The target is a VapC family toxin from a Mesorhizobium type II toxin-antitoxin system.

Target sequence: MYLLDTQALTDLVSGSKNAIRDRVERAEMQDHDVKASVVSFGLLKARILAMSDPSARDVWERRFEVARRKMRASGDLLEVSEATAMEFAFLYGLDLFRGNAAGQAIPLGDGDLLVLATAISEGFTLLTNDAQGYAEAIRNRGLLVEQV

Starting nanobody, numbered sequentially along the chain: DVQLVESGGGLVQPGGSLRLSCAASGRTSSIKWMGWFRQAPGKAREFVVAINSGGFILDAVSLEGRFTISRDNAKNTVYLQINSLRPEDTAVYYCASTTGPRAIRRMLNGEPDYWGQGTLVTVSS

All structures and effects on binding described here come from computation, and none has been measured.

The first mutant changes the binder's phenylalanine 56 to leucine, alanine 103 to tryptophan and isoleucine 104 to valine, and the predicted effect is strongly negative. In the starting design, which serves as the reference, Phe56 in CDR2 lies against the target's Phe97, Gly99, Gly103 and Gln132. In CDR3, Ala103 and Ile104 make backbone hydrogen bonds to target Asp95, and Ile104 also rests on Asp95, Phe97 and Pro107. The mutant has no reliable placement on the target, so the responsible change cannot be identified.

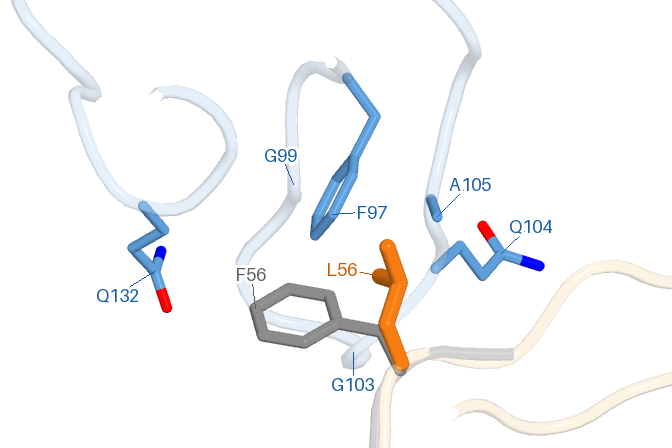
Phenylalanine 56 to leucine, overlaid on the reference pose near target Phe97 and Gln132, with the old side chain gray, the new orange and the target blue. The close-ups each come from a single predicted structure, whose polar contacts are dashed; the discussion ignores those that don't recur across predictions.

Changing isoleucine 57 to threonine is predicted to boost binding. Both residues form backbone hydrogen bonds with target Gly103 and Ala105, while the binder's Trp33 newly settles against Ala105. Threonine keeps the branched shape that favors an extended backbone and is more polar, though the contacts do not show whether that matters. This mutant becomes the reference.

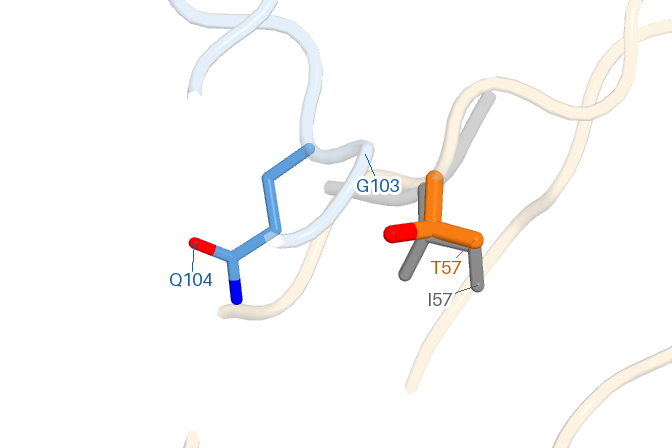
Isoleucine 57 to threonine, beside target Gly103 and Gln104.

A mutant with lysine 32 to tyrosine, proline 101 to lysine and arginine 105 to phenylalanine comes out far behind in the prediction. The reference's Lys32, in CDR1, forms salt bridges with target Asp95 and Glu136, Pro101 only grazes target Gly93, and Arg105 hydrogen-bonds to the backbone of target Leu108. No dependable pose emerges. Tyrosine cannot supply the charge that suits those acidic residues, which may be part of the cost.

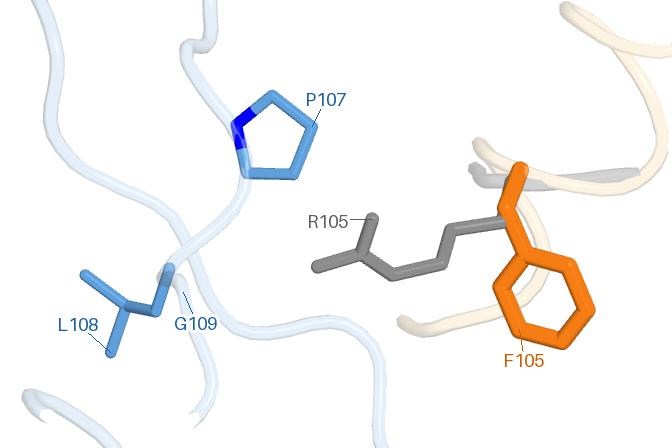
Arginine 105 to phenylalanine, overlaid on the reference pose near target Pro107 and Leu108.

Phenylalanine 56 to histidine, proline 101 to valine and arginine 102 to glutamate together are predicted to diminish binding sharply. The reference's Arg102 lies along target Tyr92 and Gly93 and hydrogen-bonds to the backbone of each. Glutamate's side chain cannot donate such a bond, and histidine offers target Phe97 a more polar ring. Either could matter, but the mutant's position is too uncertain to tell.

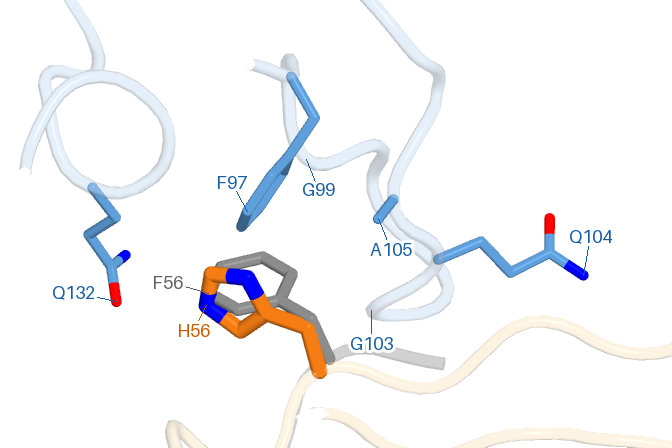
Phenylalanine 56 to histidine, overlaid on the reference pose near target Phe97 and Gly99.

With tryptophan 33 to tyrosine, phenylalanine 56 to valine and aspartate 59 to glutamate, the predicted effect is strongly negative. Tyr33 loses touch with target Ala105, Val56 reaches only Phe97, and the binder's Thr57 loses its bond to Gly103. Glu59 gains a hydrogen bond to target Gln104 and Arg105 gains packing on Pro107, apparently too little to offset the smaller side chains at 33 and 56.

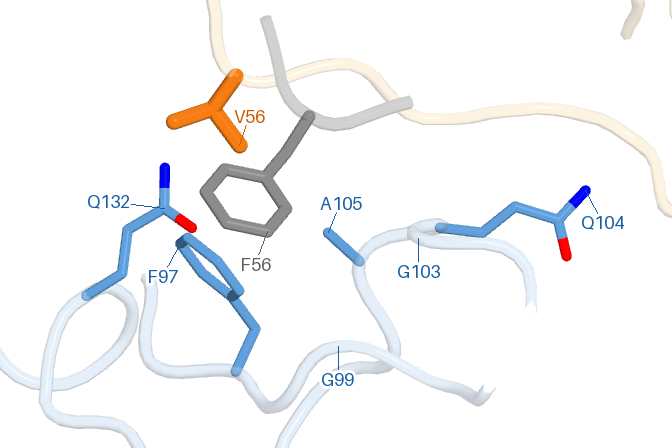
Phenylalanine 56 to valine, with target Phe97, Gly99 and Gly103.

The next mutant, phenylalanine 56 to tyrosine, arginine 102 to lysine and arginine 105 to serine, comes out behind in the prediction. Tyr56 preserves the ring's contacts and adds target Ala105. Lys102 keeps the packing and the bond to target Gly93 but loses the bond to Tyr92, and Ser105 has no lasting contact. The lost CDR3 bonds are plausible causes, though neither is isolated.

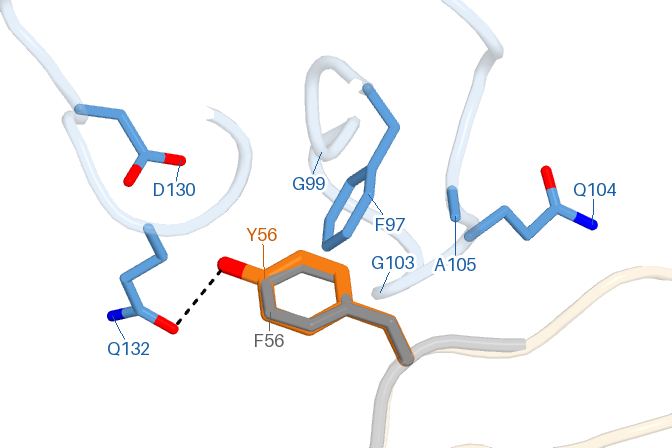
Phenylalanine 56 to tyrosine, with target Phe97, Ala105 and Gln132.

Combining phenylalanine 56 to tryptophan, arginine 102 to serine and alanine 103 to tryptophan is predicted to diminish binding. Trp56 extends onto target Gly103 and Gln104, but Ser102 retains only the backbone bond to Gly93, and Trp103 presses on Asp95 without hydrogen-bonding to it. The binder's Leu58 shifts from target Ala105 to Pro107 and Arg105 meets Tyr92, while Trp33 leaves Ala105 and Ile104 leaves Phe97. This suggests that the binder sits differently.

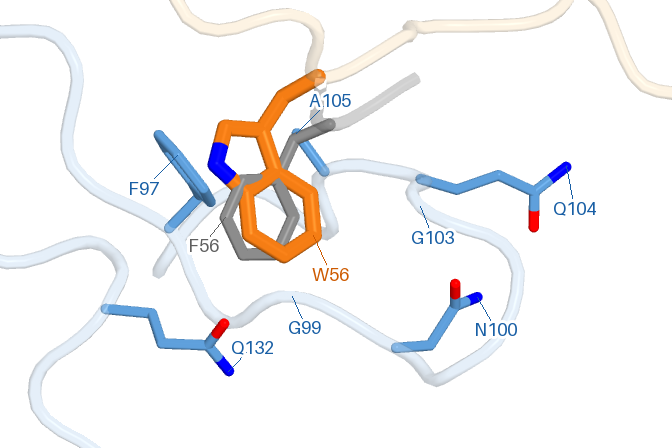
Phenylalanine 56 to tryptophan, with target Phe97, Gly103 and Gln104.

Proline 101 to arginine, on its own, leaves predicted binding about level. Arginine makes fuller contact with target Gly93, while the binder's Lys32 loses its salt bridge to Glu136 and Phe56 loses contact with Gln132. Position 101 seems tolerant, and the reference keeps proline.

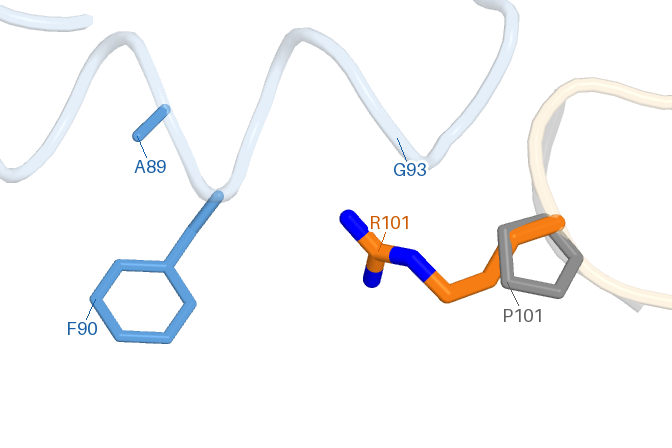
Proline 101 to arginine, near target Phe90 and Gly93.

For phenylalanine 56 to isoleucine alone, the predicted effect is negative. Ile56 still touches target Phe97 and Gln132 but misses Gly99, and neighboring Thr57 loses its bond to Gly103, as it does with Val56. Glycines leave the backbone exposed, and a flat ring probably covers that surface better than a branched chain.

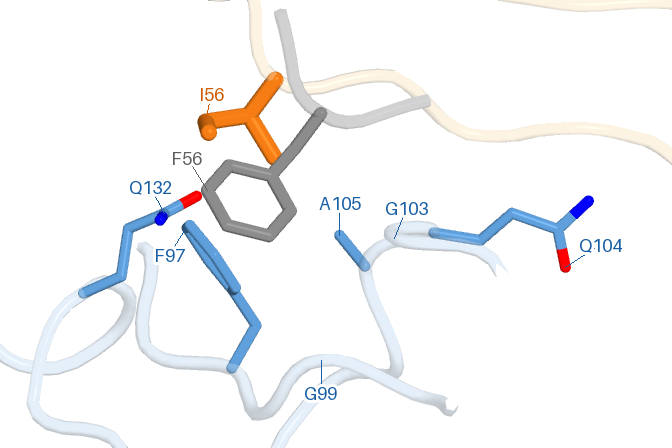
Phenylalanine 56 to isoleucine, with target Phe97, Gly99 and Gln132.

Phenylalanine 56 to leucine, threonine 57 to isoleucine and isoleucine 104 to leucine put the mutant far behind in the prediction. It has no convincing pose from which to read contacts. It removes the ring facing target Phe97 and undoes the favorable Thr57 change, so the loss need not involve Leu104.

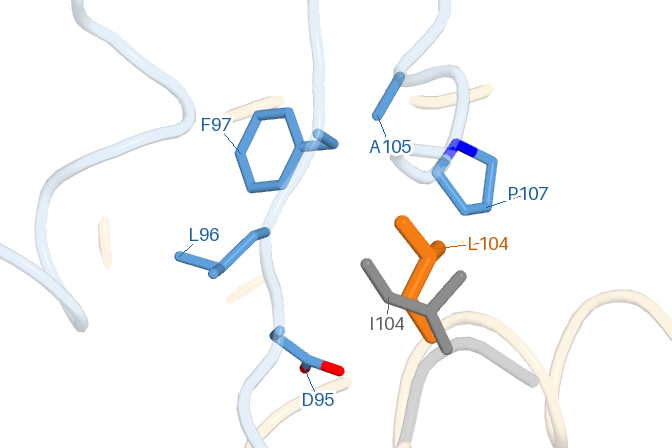
Isoleucine 104 to leucine, with target Asp95, Phe97 and Pro107.

The predicted effect is also strongly negative for asparagine 52 to phenylalanine, threonine 57 to serine and arginine 102 to lysine. The reference's Asn52 just brushes target Phe97, and a ring there might crowd the interface. Serine lacks the branching of Thr57, and Lys102 has already lost the bond to target Tyr92 in an earlier mutant. Without a trustworthy pose, these remain possibilities.

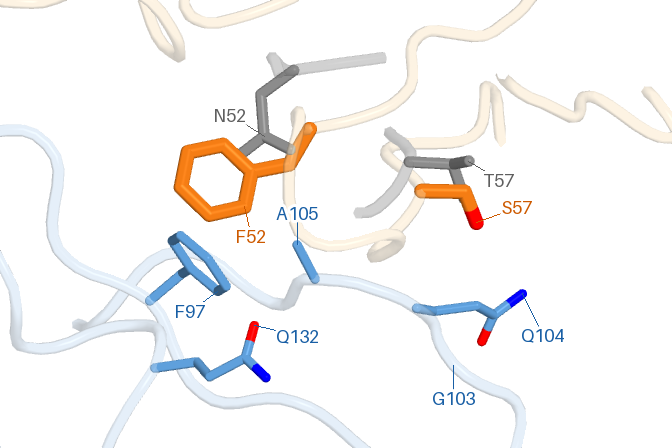
Threonine 57 to serine and asparagine 52 to phenylalanine, near target Phe97 and Ala105.

A mutant carrying phenylalanine 56 to lysine, arginine 102 to leucine and alanine 103 to methionine is predicted to diminish binding greatly. Again its placement is unresolved. It puts a charge where a ring met target Phe97, removes the polar group facing Tyr92 and adds bulk beside Asp95, any of which could contribute.

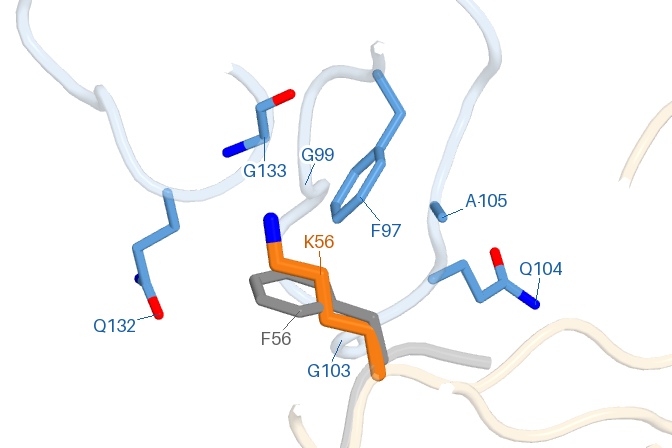
Phenylalanine 56 to lysine, overlaid on the reference pose near target Phe97 and Gln132.

Glycine 54 to aspartate, phenylalanine 56 to tryptophan and proline 101 to arginine come out ahead in the prediction. Trp56 keeps target Phe97, Gly99 and Gln132 and adds Gly103 and Gln104. Asp54 has no stable contact, Arg101 only skims target Gly93, and the binder's Trp33 leaves Ala105. The broader ring is the likeliest contributor, although it is not isolated, and its earlier setback came alongside Ser102 and Trp103. All three changes enter the reference.

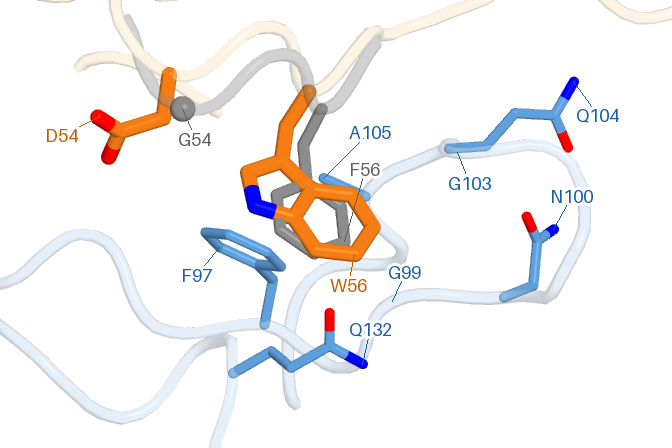
Phenylalanine 56 to tryptophan and glycine 54 to aspartate, with target Phe97, Gly103 and Gln104.

Isoleucine 104 to leucine alone makes essentially no difference to predicted binding. Leucine keeps the backbone bond to target Asp95 and the packing on Asp95, Phe97 and Pro107, so this site seems to accept either shape. The binder's Trp33 gains a hydrogen bond to Asp95, while its Leu108 leaves Pro107. The reference stays unchanged.

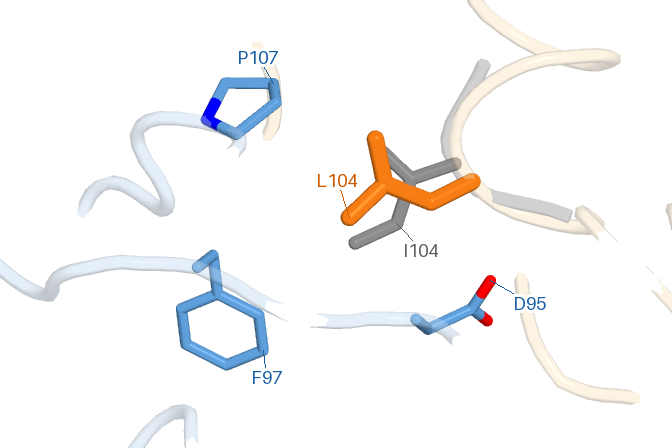
Isoleucine 104 to leucine, among target Asp95, Phe97 and Pro107.

Serine 29 to aspartate, isoleucine 104 to methionine and arginine 105 to leucine are together predicted to boost binding. Asp29 has no persistent contact, and Met104 keeps isoleucine's partners. Leu105 still rests on target Pro107 but gives up arginine's bond to target Leu108. Once more the binder's Trp33 bonds to Asp95 and its own Leu108 leaves Pro107. Nonpolar side chains may suit the proline ring, but the contacts do not clearly explain the gain. This mutant becomes the reference.

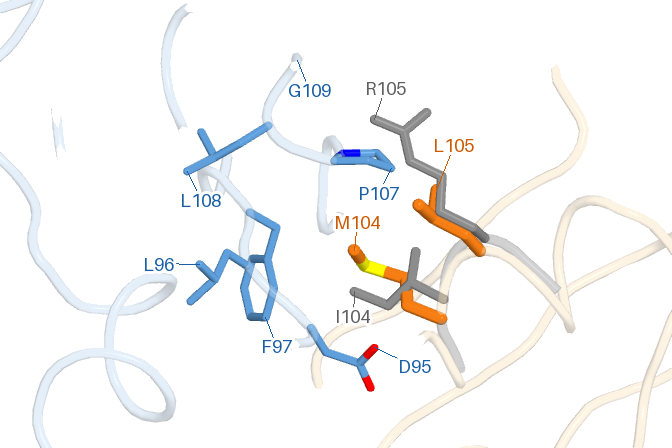
Isoleucine 104 to methionine and arginine 105 to leucine, with target Phe97, Pro107 and Leu108.

The single change of alanine 103 to phenylalanine has a large negative predicted effect. Phe103 keeps the backbone bond to target Asp95 and adds packing there, while the binder's Arg102 loses its bond to Tyr92. A bulky nonpolar group may shield the aspartate from water or disturb the loop, so added contact need not help.

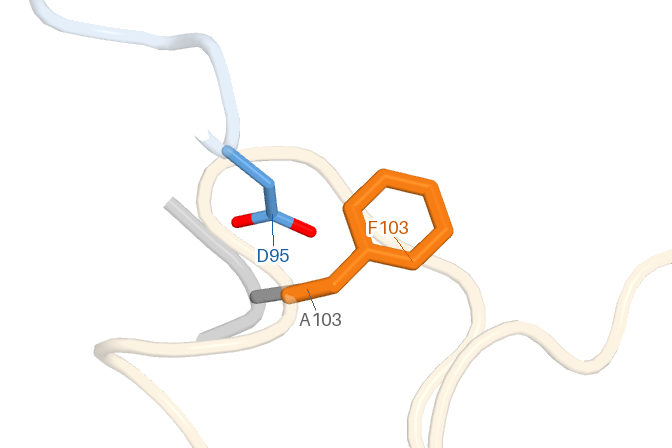
Alanine 103 to phenylalanine, beside target Asp95.

With lysine 32 to serine, alanine 103 to leucine and leucine 105 to valine, the mutant falls far behind in the prediction. Ser32 loses the salt bridge to target Glu136 and only grazes Asp95, Leu103 brings bulk against Asp95 while keeping its backbone bond, and Val105 no longer holds contact with Pro107. All three could contribute.

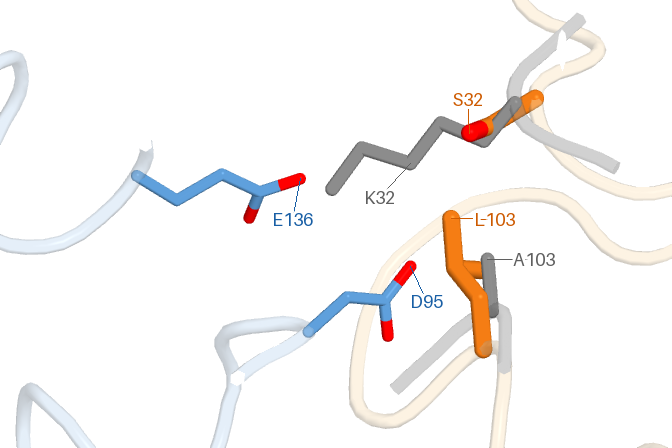
Alanine 103 to leucine and lysine 32 to serine, with target Asp95 and Glu136.

The best design carries Asp29, Asp54, Trp56, Thr57, Arg101, Met104 and Leu105. It comes out far ahead of the start in the prediction, with a confidently modelled interface.

Final sequence: DVQLVESGGGLVQPGGSLRLSCAASGRTDSIKWMGWFRQAPGKAREFVVAINSDGWTLDAVSLEGRFTISRDNAKNTVYLQINSLRPEDTAVYYCASTTGRRAMLRMLNGEPDYWGQGTLVTVSS

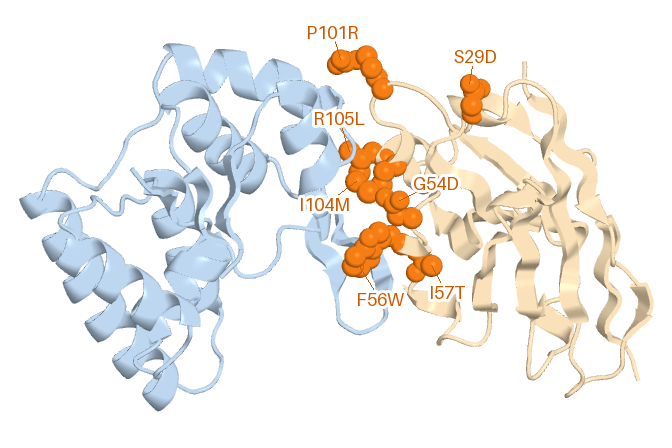
The final complex, with the target pale blue, the binder pale orange and the changed side chains as orange spheres.

The predictions favor a broad aromatic ring at binder position 56, covering target Phe97, Gly99, Gly103, Gln104 and Gln132. Beside it they prefer threonine at 57, whose backbone pairs with Gly103 and Ala105, with Leu58 and Asp59 resting on Ala105 and Gln104. In CDR3 they favor a small alanine at 103 and a sizable nonpolar residue at 104, both bonding through their backbones to target Asp95, with leucine at 105 against Pro107. Arg102, facing target Tyr92 and Gly93, Lys32, facing Glu136, and Trp33, bonded to Asp95, appear worth keeping, although each is replaced only alongside other changes. The clearest things to avoid, according to the predictions, are bulk at 103 and a nonaromatic side chain at 56.